# Fitting a minibinder to the aromatic loops of a TfoX domain

A phenylalanine in a loop of the target lies against side chains from two binder helices and the turn between them. It belongs to a TfoX N-terminal domain-containing protein from Alphaproteobacteria, and the binder is a helical miniprotein of 64 residues.

Target sequence: MAQPWLNELSELVEGLTGSGVDREKITCKHFFSGAAAYVGGQIFMSLSPAGLALKLPEVDCVTLMADGGKPLKYFAKSPVKKGYVVLPDKVGKDNEQLHGWISRSLGHVDQTITNAKEIS

Starting binder: DMFMHMVRILMAAKNKKQYNKALMEVIDLGEKYGMENKRERKAMVRLIKSLLDKFDKEEKAANQ

Predicted starting complex, target first:
Amino acid sequence: MAQPWLNELSELVEGLTGSGVDREKITCKHFFSGAAAYVGGQIFMSLSPAGLALKLPEVDCVTLMADGGKPLKYFAKSPVKKGYVVLPDKVGKDNEQLHGWISRSLGHVDQTITNAKEIS
Amino acid sequence: DMFMHMVRILMAAKNKKQYNKALMEVIDLGEKYGMENKRERKAMVRLIKSLLDKFDKEEKAANQ
Repeated sequence: MAQPWLNELSELVEGLTGSGVDREKITCKHFFSGAAAYVGGQIFMSLSPAGLALKLPEVDCVTLMADGGKPLKYFAKSPVKKGYVVLPDKVGKDNEQLHGWISRSLGHVDQTITNAKEIS
Repeated sequence: DMFMHMVRILMAAKNKKQYNKALMEVIDLGEKYGMENKRERKAMVRLIKSLLDKFDKEEKAANQ
């Protein structure tokens, strides 16, 4: 059976309702072997055979890797995708932790876009 | 077309170092534009895996 990555990622995003996240700003699209979620045209989360990964500041990536997370490689033997971390299974199965890290990723990506545009 | 642009980027690589750089460029393009066509997504994934395997084998052969 083919994995319905886009459907699963979309359901995850819809489950953020009530977590203070503005899910109307989030778009999900197909992405190679999986799916990716975007805010303001910037990717912040992906779901694929490589796992559930978030774009986060380096300190948060280090924290999650110490707690069982992994560097993101979209393909076996490929280089690591900098700025991402694959979530530990225990974090992905705990909605409070999952939603907290997703919110942190959204804030990271959204703030990066806001900072870049202030130089007008 | 974006699919053919990505293919050309990957096929220009002549060794593993060049291929790793080309692959990261293609991944960045996929992040920015997404990949709507199912046939093209599957073909791209297959090509990427095939080239990774090719260059891994060439590197191992050169080290013997």

That phenylalanine is the target's F32. Beside it is F31, and another target loop supplies Y74, F75 and P79, along with the lysines K77 and K81. The binder meets this surface mainly with its second and third helices.

Every structure and every change in binding described here comes from calculation, not experiment. Each trial edits the parent, the best design up to that point, and is compared with it.

## Trial 1: M24D, G30Q, N37S and V45K

Together, M24D, G30Q, N37S and V45K are predicted to weaken binding. The complex cannot be modelled reliably, so the new contacts are unknown. In the parent, binder M24 rests on target P79 and K81, and binder V45 on target F32 and F75. Putting charges at these largely nonpolar contacts may be costly, but no edit is tested alone.

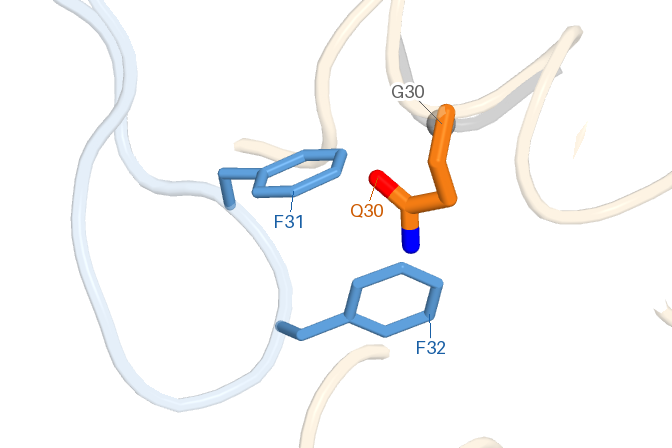
G30Q near target F31 and F32, with the old side chain gray, the new one orange and the target's residues blue. Each close-up shows one of several predicted models, with close polar atoms joined by dashes; the text counts only contacts that most of the models share.

## Trial 2: L23N, I27F and M44Y

The combination of L23N, I27F and M44Y is predicted to weaken binding greatly. In the parent, binder L23 grazes target S78 and P79, I27 meets target Y74 and F75, and M44 meets target F32. The edits make one position polar and two bulkier, but without a trustworthy model of the complex the loss cannot be assigned.

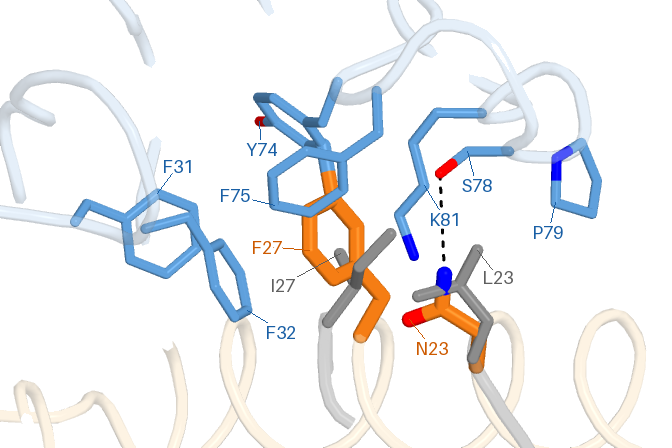
I27F and L23N with target F32, Y74, F75, S78 and P79.

## Trial 3: L23A, I27L and D56E

Predicted binding weakens with L23A, I27L and D56E. The binder's placement is again uncertain. The edits shorten L23, move the branch of the side chain facing target Y74 and F75, and lengthen the acid that pairs with target K77. The parent is kept.

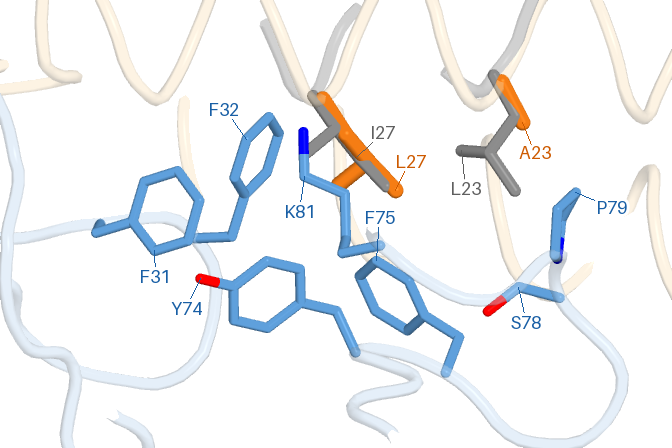
I27L and L23A with target Y74, F75, S78 and P79.

## Trial 4: G30D, G34K, V45I and K49H

G30D, G34K, V45I and K49H are predicted to weaken binding. Both glycines give way to residues that make fuller contact: binder D30 with target F31 and F32, and binder K34 with target K29 and Y38. Yet this sets an acid against aromatic rings and one lysine against another, which may offset the gain. Binder I45 also loses target F75, though H49 keeps it and L23 gains it, and binder M35 leaves target F32.

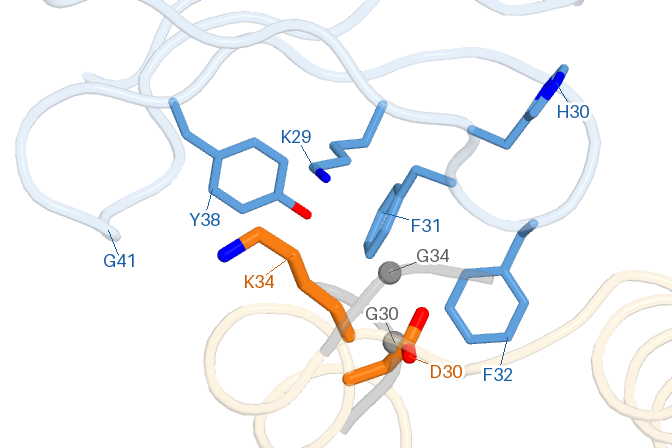
G30D and G34K with target K29, F31, F32 and Y38.

## Trial 5: Y19F, M24L and M44L

Y19F, M24L and M44L are predicted to strengthen binding. The contacts offer little explanation. Binder position 19 stays clear of the target, L24 keeps target P79 but loses K81, and L44 gives up target F32, while binder M35 gains target F31. Leucine is less flexible than methionine and may steady the helices, although no single edit can take the credit. All three pass into the new parent.

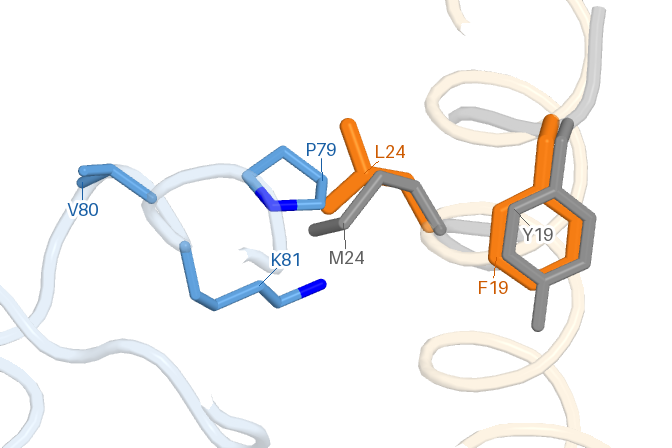
M24L and Y19F with target P79, V80 and K81.

## Trial 6: N20E, E31L and V45I

With N20E, E31L and V45I, binding is predicted to weaken. Binder L31 retains the glutamate's contacts with target F31 and I43 and the backbone hydrogen bond to target Y38, but it cannot form the salt bridge to target K81. That is a plausible cost, though binder V26 and I27 also lose target F32. Binder E20 stays on target P79, I45 adds target S33, and M35 gains a backbone hydrogen bond to target H30, without making up the difference.

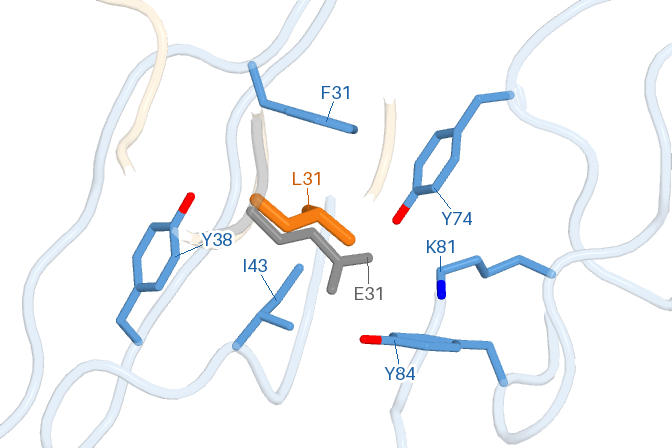
E31L with target F31, Y38, I43 and K81.

## Trial 7: D56E

D56E leaves predicted binding essentially unchanged. The longer binder side chain still touches target K77 but no longer forms a salt bridge with it, suggesting that this ion pair contributes little. The parent keeps its aspartate.

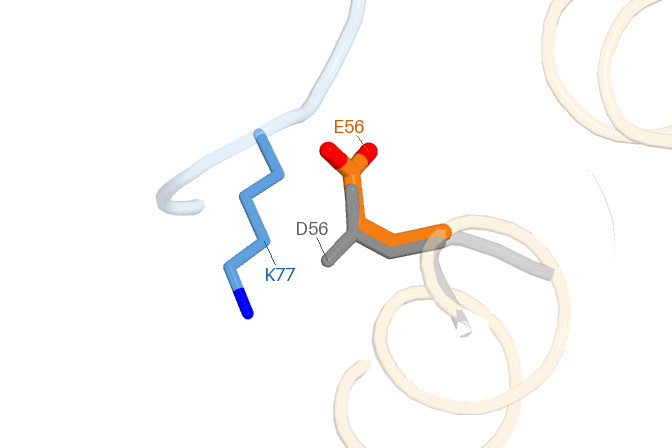
D56E beside target K77.

## Trial 8: R41E

R41E is predicted to weaken binding. The binder's arginine lies along target H30 and F32. Glutamate keeps F32 and adds a hydrogen bond to its backbone, but loses H30. The longer, positive side chain appears to suit this loop better.

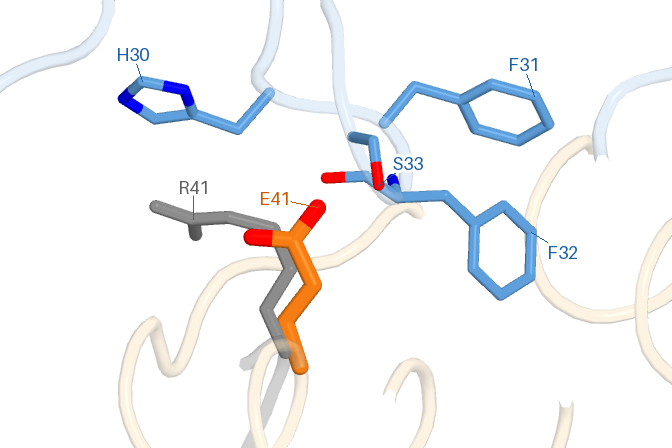
R41E with target H30, F31, F32 and S33.

## Trial 9: I9K, L24M, R46K and K49E

Predicted binding stays about the same with I9K, L24M, R46K and K49E. Binder positions 9 and 46 have no lasting contact with the target. Binder M24 recovers target K81 as I27 loses it, and E49 still rests on target F75. Around target K77, binder L52 gains contact, D53 forms a salt bridge and the like charge of K60 moves away. These apparent gains bring no net benefit, and the edits are not retained.

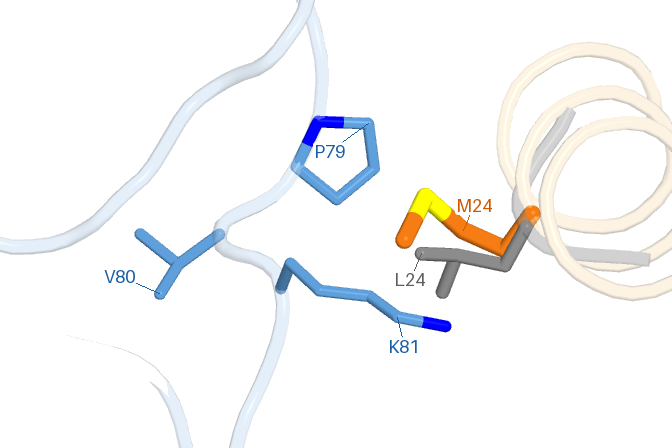
L24M with target P79, V80 and K81.

## Trial 10: I27F

On its own, I27F is predicted to strengthen binding. In this parent, the binder's isoleucine touches target F32, Y74 and K81. Phenylalanine keeps these and extends to F75 and S78, while binder E31 gains a hydrogen bond to target Y74. The broad ring probably fills the space between the target's loops more completely.

The edit is carried forward. Its result suggests that the loss in trial 2 arose from the accompanying edits or the different parent.

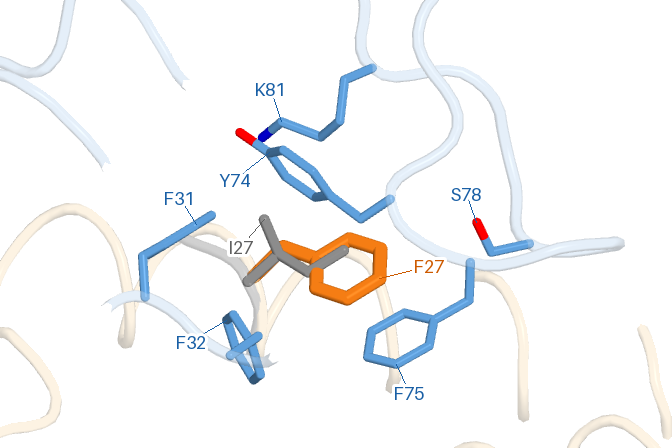
I27F with target F32, Y74, F75, S78 and K81.

## Trial 11: G30S

G30S is predicted to strengthen binding and joins the parent. Where the binder's glycine only skims target F31 and F32, serine settles against both. Binder L44 gains contact with target F32 as V26 loses it. A small, neutral side chain seems to fill a shallow gap. Glutamine and aspartate may be too large or too strongly polar here, though both were tried only with other edits.

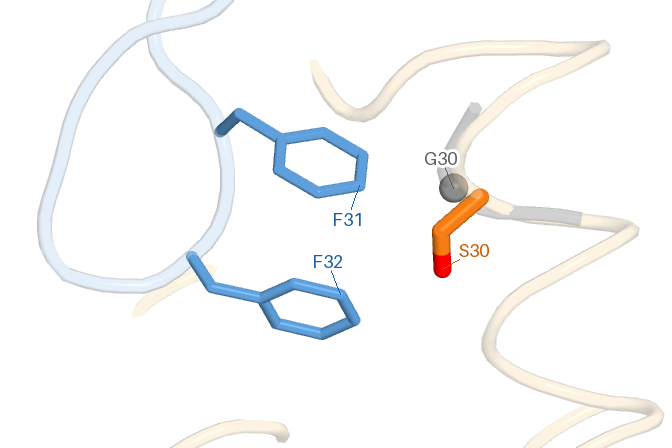
G30S with target F31 and F32.

## Trial 12: L52N

L52N is predicted to weaken binding sharply. The binder's leucine covers target F75 and S78, and asparagine trades both for a hydrogen bond to the backbone of target A76. Since water can also satisfy such a bond, it is probably poor compensation for uncovering an aromatic ring.

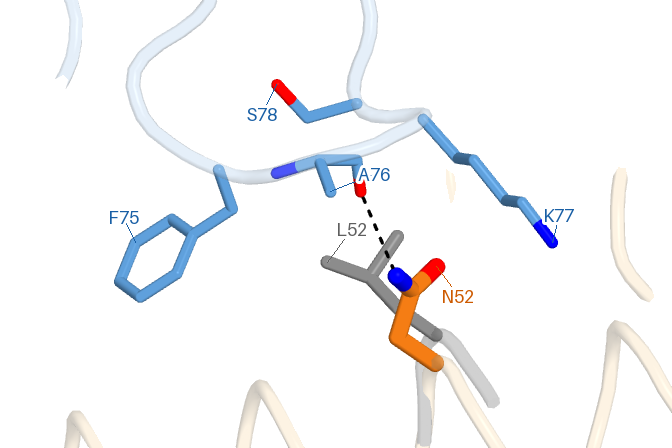
L52N with target F75, A76 and S78.

## Trial 13: E31R

A large drop in predicted binding follows E31R. The binder's glutamate forms a salt bridge with target K81, hydrogen bonds with target Y74 and Y84, and a backbone hydrogen bond to target Y38, while lying against F31, I43 and Y74. Arginine retains only I43, and binder F27 also loses target S78 and K81. Reversing the charge beside a lysine apparently dismantles the polar network and disturbs the neighboring ring.

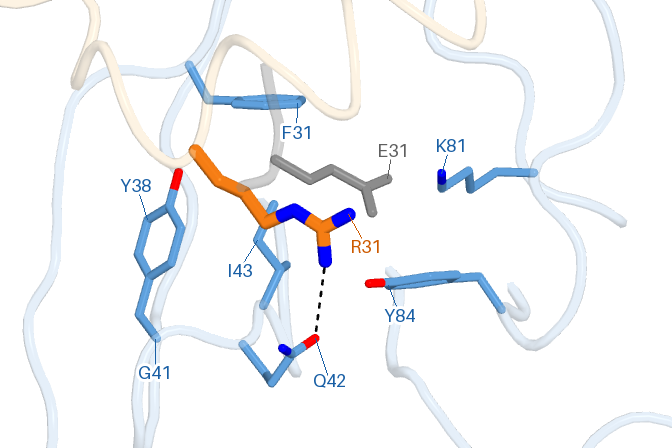
E31R with target F31, Y38, I43, K81 and Y84.

## Trial 14: L24I, E31W and D56Q

L24I, E31W and D56Q together are predicted to weaken binding substantially. No dependable bound arrangement emerges. The edits reshape the side chain on target P79 and remove the acids facing target K81 and K77. Tryptophan at binder position 31 is a likely contributor, given the other replacements there, but its effect is not isolated.

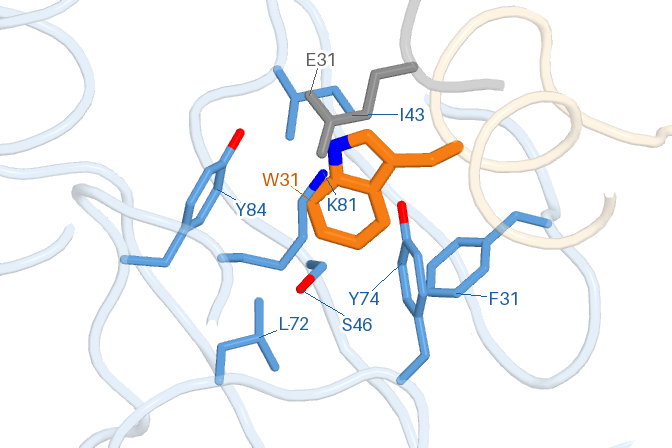
E31W with target F31, I43, Y74, K81 and Y84.

## Trial 15: R41V

R41V is predicted to weaken binding. Like glutamate, valine at this binder position keeps target F32 and loses H30. An acidic and a nonpolar replacement thus share an outcome, which suggests that arginine's reach or positive charge matters.

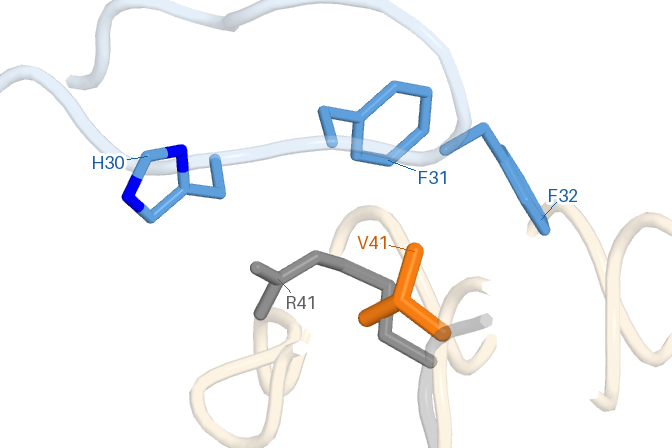
R41V with target H30, F31 and F32.

## Trial 16: L24K, F27Y and I48V

Binding is predicted to weaken markedly with L24K, F27Y and I48V. Binder K24 leaves target P79, Y27 loses target S78, and the shorter V48 no longer reaches target F32. Binder L23 also leaves target S78, and E31 loses its hydrogen bond to target Y84. The gains around target K77 seen in trial 9 recur, but seem unable to offset this widespread loosening.

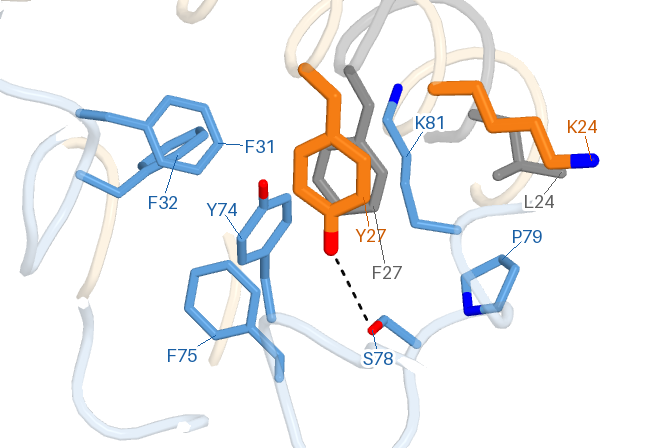
F27Y and L24K with target F32, Y74, F75, S78 and P79.

## Trial 17: I9L, D28E, K38D and K49R

I9L, D28E, K38D and K49R are predicted to strengthen binding, and all are kept. Binder R49 stays on target F75 and adds a hydrogen bond to target S33. Binder E28 preserves the salt bridge to target K81, D38 just brushes target H30, and L9 remains off the interface.

Nearby, binder E36 forms a salt bridge with target K29, and binder R41 gains target F31 and a hydrogen bond to the backbone of F32, although binder L44 loses F32. The added polar contacts may explain the gain, which belongs to the edits as a group.

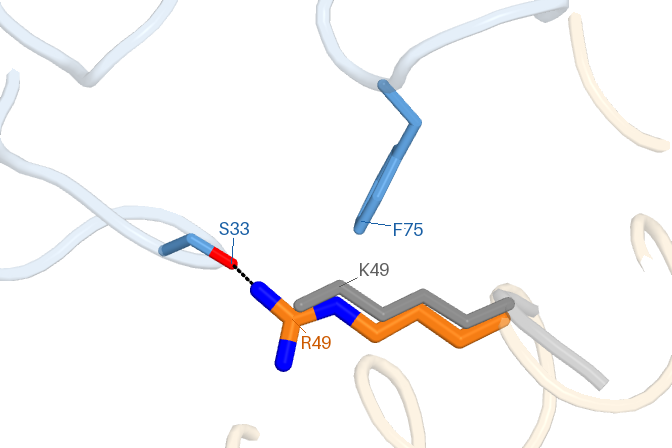
K49R with target S33 and F75.

## Trial 18: E36R

E36R is predicted to weaken binding. The binder's glutamate pairs with target K29, whereas arginine finds no stable partner. The lost salt bridge, perhaps compounded by repulsion, is the likely cause.

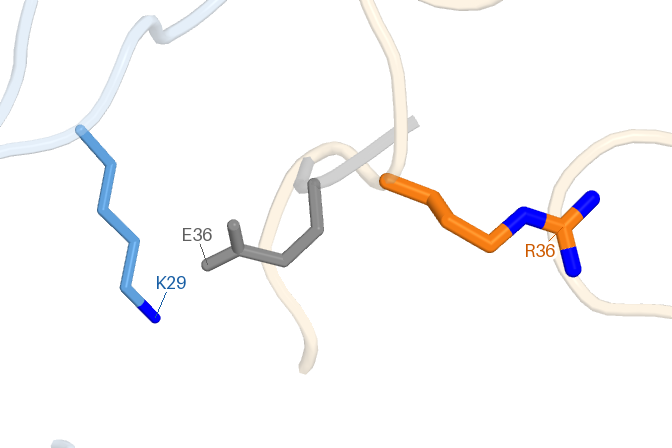
E36R near target K29.

## What the target wants from a binder

The best design is that of trial 17, carrying I9L, Y19F, M24L, I27F, D28E, G30S, K38D, M44L and K49R. Its interface is modelled with confidence, and it is predicted to bind far more strongly than the starting design.

Final binder: DMFMHMVRLLMAAKNKKQFNKALLEVFELSEKYGMENDRERKALVRLIRSLLDKFDKEEKAANQ

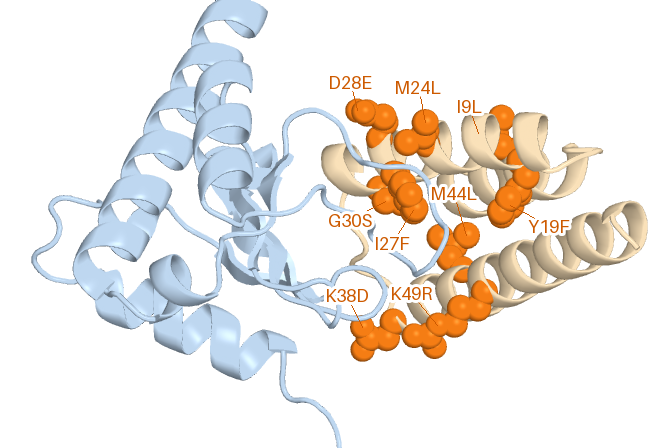
The final complex, with the target pale blue, the binder pale orange and the side chains that differ from the start as orange spheres.

The predictions favor close, mostly nonpolar cover for target F31, F32, Y74 and F75. On the binder, that means phenylalanine at 27, a small serine at 30 and leucine at 52, each supported by a single-edit trial. Binder L24, M35, V45 and I48 complete the hydrophobic surface, though their individual contributions are untested.

Around this surface, the predictions favor binder glutamates at 31, for target K81, Y74 and Y84, and at 36, for target K29, with arginine at 41 along target H30 and F32. Binder E28 and R49 supply further polar contacts, supported only as part of a group. The salt bridge from binder D56 to target K77 appears dispensable.

They disfavor positive charge at binder positions 31 and 36, shorter replacements for the arginine at 41, and giving up the leucine's cover of target F75 for a hydrogen bond from position 52.